Scientist: The target is a BolA-like protein from Dikarya: MASQTPIEDAIRQKITAALKPTTLDIHNDSHLHAHHEPMQGVTSKETHFRVIITSESFQSKMQAARHRLVYSLLKDELAQEGGIHALQLRTMTPEEEAKRKAQEAEAE

The starting nanobody, numbered sequentially along its chain, is: QLQLVETGGGLVKPGGSLRLSCVVSGFSLDDYQMAWVRQAPGKELEWVSSIFVFLEITYYEDSVKGRFTISTDNAKNTLYLQMSSLKPEDTAVYYCARAGFGGGGGFYWGQGTQVTVSS

Co-folded model of the target and the binder:
């Protein structure tokens, strides 16, 4: 069965294969940023994404290096017509994610 | 300390041209998605153009394709938007933006520069 979300599926497949993330949250925000008419022949808009990735592969990498790595993995989806126009990333190691969650719990 | 400073806006007649500049500090343009966004009076923010300099990939909103060109000068750490064939509907505050991360999921942007296209 053909996917209704081919860009999201590609993000998930490529990030999972390359980074083996412990958290991978993919949000399609295209409807929040659209000043668009519906595109013919497209089942849904997939142009604006927020992607939250937790992976050991980010250990000892600065945020800029993490972003360039993810951008390179998704080069085809960034370049194709009807593909990703805006890609917002949150990248963490498991340790960084645990610290953020602990800080949130203390604020309660 | 991250800063983005837009300049180059002004009043121009329909059919005219302007070049917007955004000098950035605190990061390299090569490392992030950069964008121009605009907001017309009473409207939501609209993506105009974006660039992934590292990958040499650009995007343009359909309404500006063929009229606007996004570019960078890495030696000056400056992002540009060359606007040609300007129309009244291009009237807006234009913001230079860098894709961000973190809790806001947002973009870092400057104070904006006003572009007014009027007879």

Colleague: All structures and outcomes here are computed, and none is confirmed by experiment.

Scientist: What happens with D31W, F52H and F54K in the nanobody?

Colleague: In CDR1, D31 rests against target A64 and forms a salt bridge with R68. In CDR2, F52 contacts target Y71 and L78, and F54 lies against R68. Predicted binding is reduced. The mutant has no reliable placement, but it may suffer from losing an acid and gaining a lysine near the positive R68.

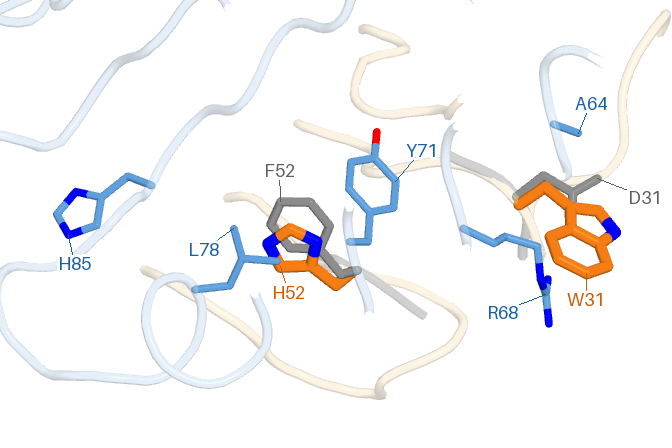
D31W and F52H are overlaid on the earlier pose near target A64, R68, Y71 and L78, with old side chains gray, new ones orange and target residues blue. Only one of the repeated predictions is pictured each time, with dashes for its possible hydrogen bonds; the text goes by what most predictions agree on, which may be fewer bonds.

Scientist: And L29I, in CDR1?

Colleague: L29 has no consistent contact with the target. Expected affinity is about the same, although the mutant's pose is uncertain. The starting sequence remains the working design.

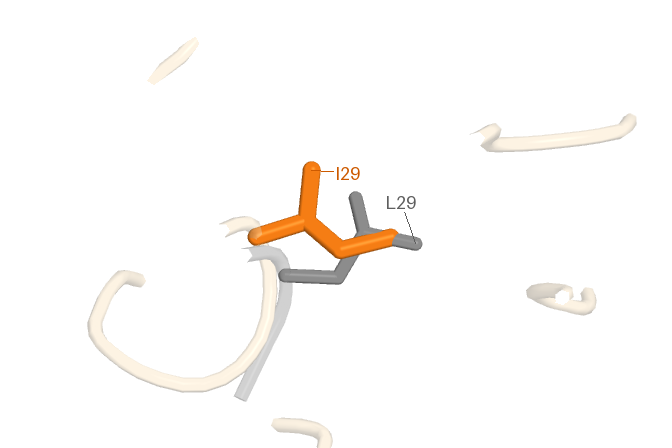
L29I is shown with no target residue close enough to draw.

Scientist: What about S50K?

Colleague: This CDR2 serine hydrogen-bonds to the backbone of target H85. Lysine is expected to reduce affinity. No dependable pose emerges, but its long, charged side chain probably cannot replace a short hydroxyl there.

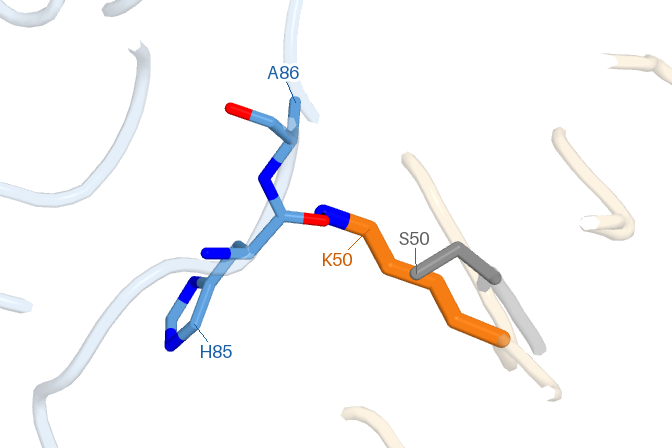
S50K appears beside target H85 and A86.

Scientist: How do Y32A, L55F and G100P fare together?

Colleague: Y32 in CDR1 leans on target H67, L55 in CDR2 meets target Y71 and K75, and G100 in CDR3 grazes target L89. The combination lowers predicted binding. With no trustworthy structure, the cause is unclear, and no single mutation can be blamed.

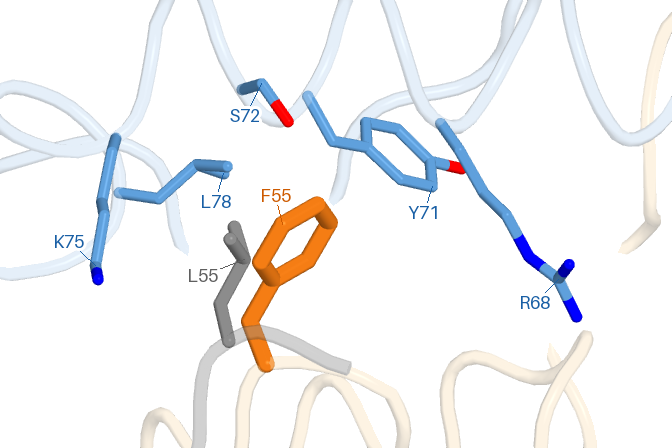
L55F is drawn among target R68, Y71, S72, K75 and L78.

Scientist: What do F54H, A99P and F101V do?

Colleague: F54 lies against target R68. In CDR3, A99 brushes target Y71 and L87, and F101 contacts target Q63 and H67. Predicted binding is improved, and this becomes the working design.

V101 occupies a different site, against target strand residues R50, I52, Q88, L89 and R90, with a backbone-to-backbone hydrogen bond to L89. H54 touches target R68 and Y71, P99 skims target Q88, and binder Y32 gains packing and a hydrogen bond at target A64. Valine favors extended backbones and proline restricts a loop, which might encourage pairing with the strand, but the credit belongs to the set.

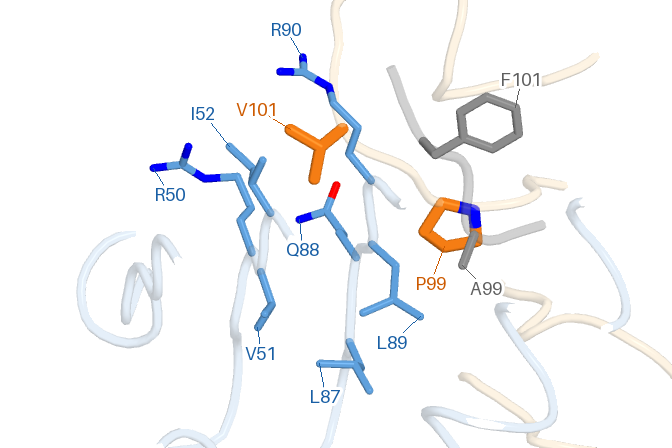
F101V and A99P are shown with target R50, I52 and L87 through R90.

Scientist: What about D30S, in CDR1?

Colleague: D30 now forms a salt bridge with target R68. Predicted binding is essentially unchanged, and D30 stays. Serine hardly reaches the arginine, so that bridge seems dispensable, perhaps because binder D31 offers another acid nearby.

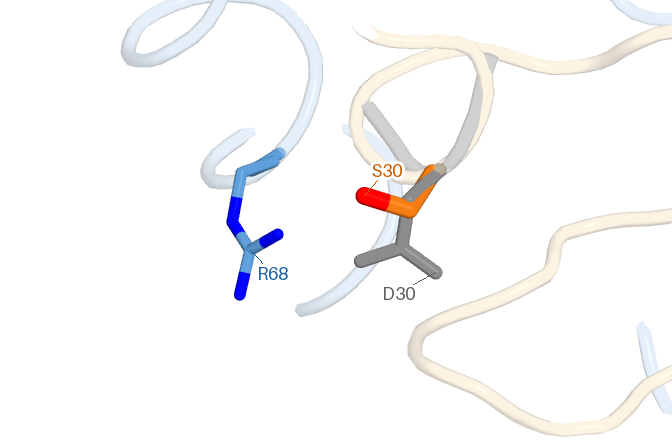
D30S is shown next to target R68.

Scientist: And G100S?

Colleague: G100 only grazes target Q88 and L89. Serine is expected to enhance affinity and joins the working design. Its own contact remains light, but the backbones of binder V101 and G106 gain hydrogen bonds to target R90 and Q88 respectively, while binder F107 leaves Q88. Replacing flexible glycine may settle the loop into a more useful shape.

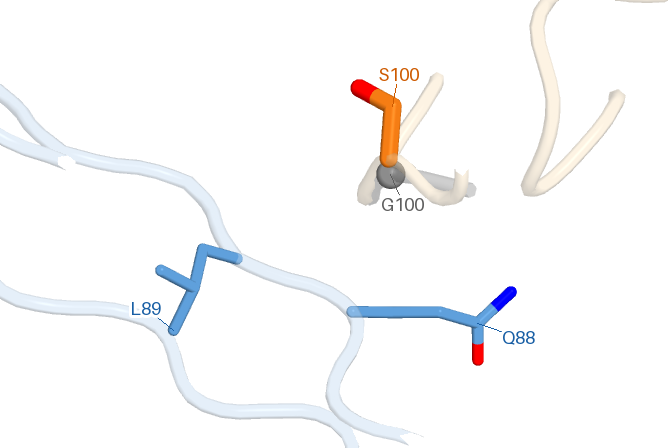
G100S appears alongside target Q88 and L89.

Scientist: What does S28P do in CDR1?

Colleague: S28 makes no lasting target contact. Predicted affinity falls. Proline makes none either, while binder E46 picks up target H35 and V101 loses its hydrogen bond to target R90. The effect is presumably indirect, through loop shape.

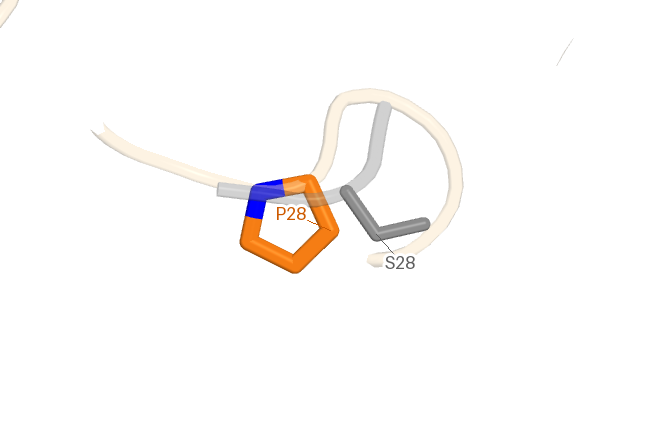
S28P is shown without target residues, as none lies nearby.

Scientist: How about V101K?

Colleague: V101 sits against target R50, I52 and Q88 through R90, bonding through its backbone to L89 and R90. Predicted binding is greatly reduced. Lysine leaves that site for target Q63, and new contacts from binder W47, F52 and F107 do not compensate. The site's arginines probably repel its positive charge.

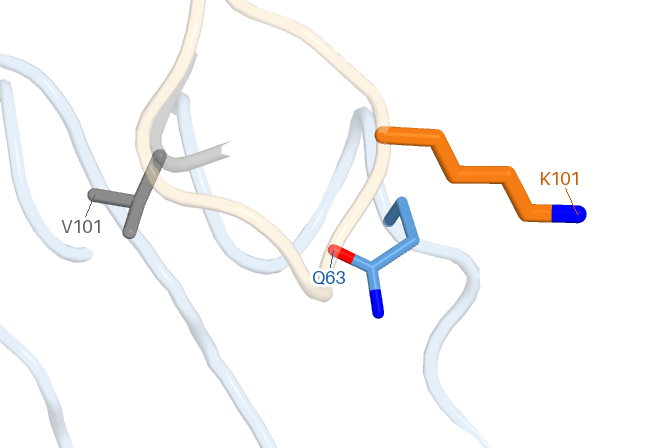
V101K is shown near target Q63, with the old binder overlaid on the new pose.

Scientist: And H54F, S100D and V101F together?

Colleague: H54 touches and hydrogen-bonds to target R68, S100 brushes target Q88 and L89, and V101 holds the strand site. Expected affinity drops sharply. F54 contacts target R68 and Y71 without the hydrogen bond, D100 meets target H67, and F101 keeps the strand site but not the bond to R90. Binder Y32, Q33 and L55 also lose interactions. Phenylalanine can apparently reach the strand, and the loss cannot be assigned to one mutation.

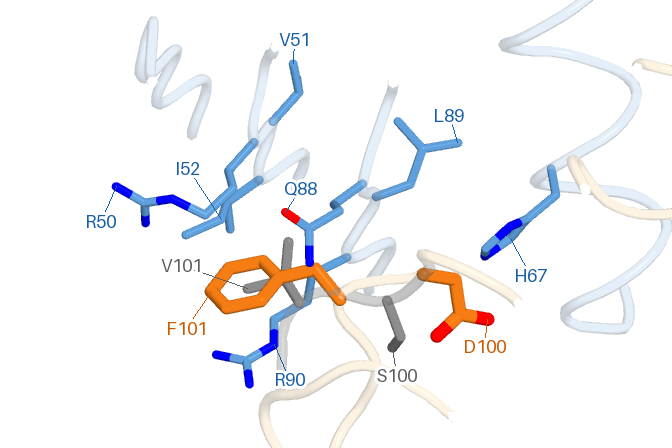
V101F and S100D are drawn with target R50, I52, H67 and Q88 through R90.

Scientist: What about S100I alone?

Colleague: S100 has just that light contact with target Q88 and L89. Isoleucine is expected to reduce affinity severely, and the mutant cannot be placed with confidence. Since serine also outperforms glycine, the loop may need a small side chain here.

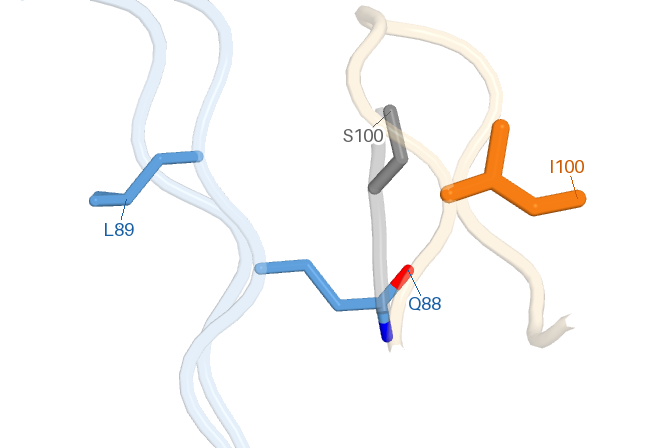
S100I is shown beside target Q88 and L89.

Scientist: What happens with Q33Y, in CDR1?

Colleague: The Q33 side chain hydrogen-bonds to the backbone of target H85 and L87, while its own backbone bonds to target Y71. Predicted binding is far weaker. The new geometry is uncertain, but a bulky ring is unlikely to reproduce the amide's bonds.

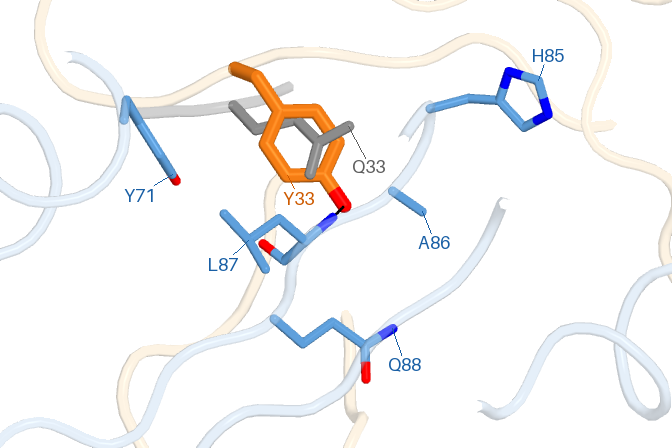
Q33Y appears with target Y71 and H85 through Q88.

Scientist: And P99L?

Colleague: P99 rests on target Q88 in the working design. A large loss of affinity is predicted. Leucine contacts target A86 and Q88 and pairs its backbone with L89, yet binder L55 loses target Y71 and K75, and G106 loses its bond to Q88. Proline may hold a loop shape that suits the wider interface.

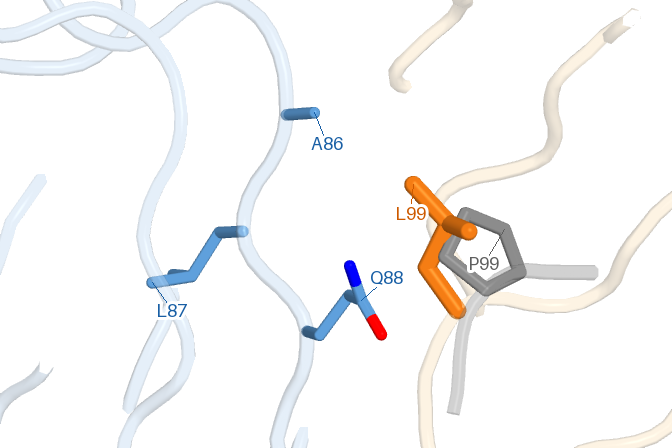
P99L is drawn with target A86, L87 and Q88.

Scientist: How does Y59T fare?

Colleague: Y59, in CDR2, lies against target H85. Modelled binding is much reduced. Threonine scarcely reaches target L78 and H85, and binder V101 loses target R50, I52 and Q88, although binder K65 gains a salt bridge with target E81. The aromatic ring may help set the whole nanobody's orientation.

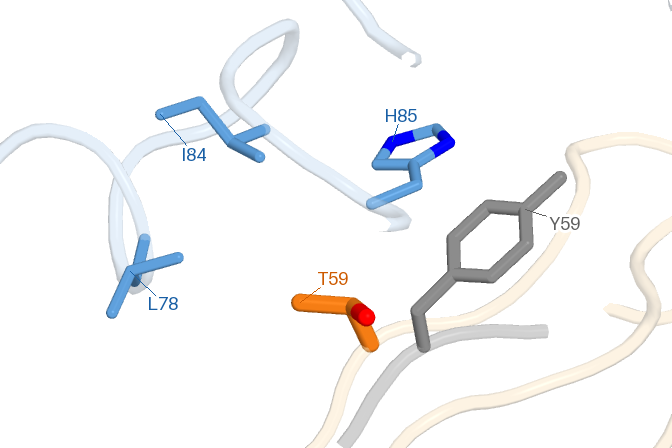
Y59T is shown near target L78, I84 and H85.

Scientist: What about Q33M?

Colleague: Again, the glutamine amide bonds to the backbone of target H85 and L87. Methionine is expected to reduce affinity greatly. It keeps the backbone bond to target Y71 and touches A86, but the amide's bonds vanish, and binder D30, Y32 and V101 lose contacts too. Together with Q33Y, this suggests that the position needs hydrogen bonding, and similar size is not enough.

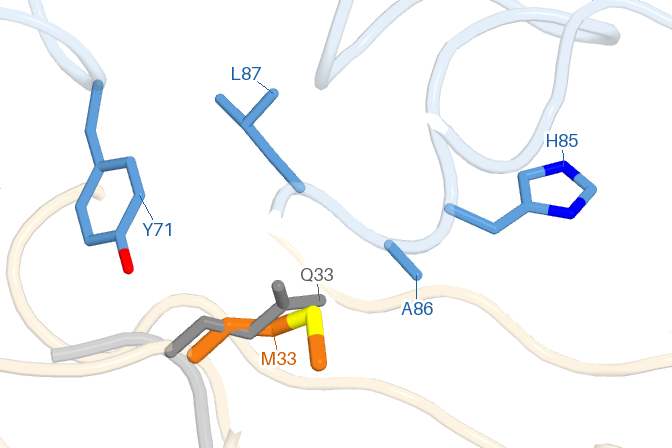
Q33M appears with target Y71, H85, A86 and L87.

Scientist: And I57G, in CDR2?

Colleague: I57 covers target L78 and A79. Predicted affinity falls steeply. There is no reliable pose to inspect, but removing the side chain probably leaves this hydrophobic patch uncovered and loosens the loop.

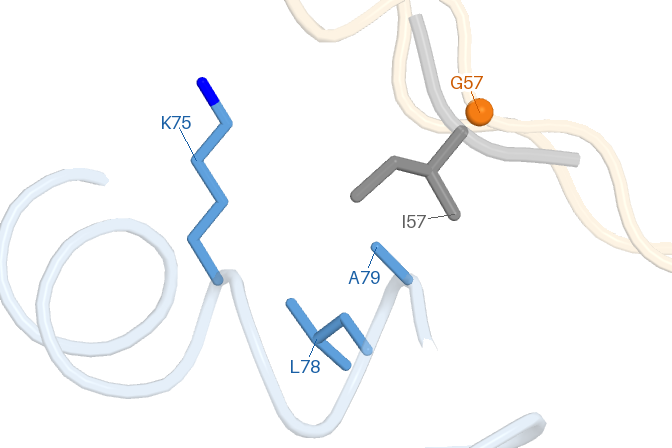
I57G is overlaid on the earlier pose beside target K75, L78 and A79.

Scientist: What does G102D do?

Colleague: G102, in CDR3, just brushes target R90. Predicted binding is improved, so the working design takes this mutation. Aspartate forms salt bridges with target R90 and R100. Binder D31 and E44 gain packing against target R68 and H35 respectively, while V101 gives up its hydrogen bond to R90. Matching the arginines' charge likely outweighs that loss.

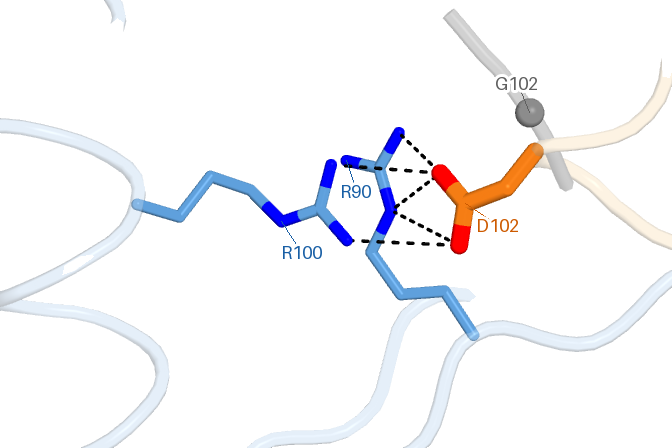
G102D is shown with target R90 and R100.

Scientist: Which design comes out best overall?

Colleague: The one carrying F54H, A99P, G100S, F101V and G102D, whose predicted binding is far better than at the start and whose interface is confidently modelled: QLQLVETGGGLVKPGGSLRLSCVVSGFSLDDYQMAWVRQAPGKELEWVSSIFVHLEITYYEDSVKGRFTISTDNAKNTLYLQMSSLKPEDTAVYYCARPSVDGGGGFYWGQGTQVTVSS

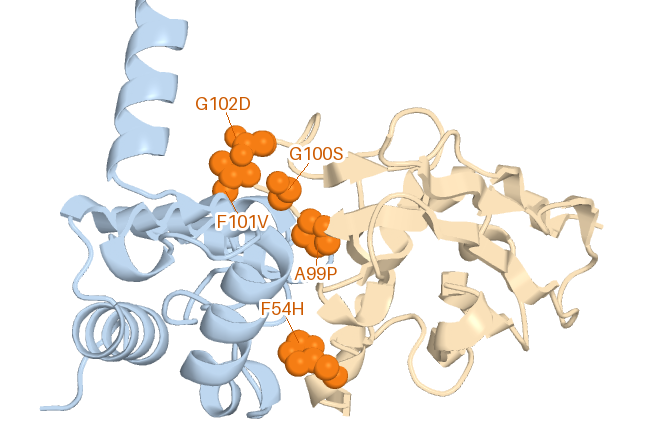
The final complex shows the target in pale blue and the binder in pale orange, with side chains that differ from the start as orange spheres.

Scientist: So what does this target want from a binder?

Colleague: The predictions favor a CDR3 that pairs with the target strand around L89, with proline at binder position 99, a small serine at 100, valine at 101 and an acid at 102 facing target R90 and R100. They also favor binder Q33 and S50 for hydrogen bonds to the target backbone, hydrophobic I57 over target L78 and A79, and aromatic Y59 against target H85. Binder D31, Y32, F52, H54 and L55 line the target's helical surface, though their individual contributions are not isolated.

They disfavor lysine at binder positions 50 and 101, bulk at 100, proline at 28, leucine at 99, losing the amide at 33, and trimming the side chains at 57 or 59.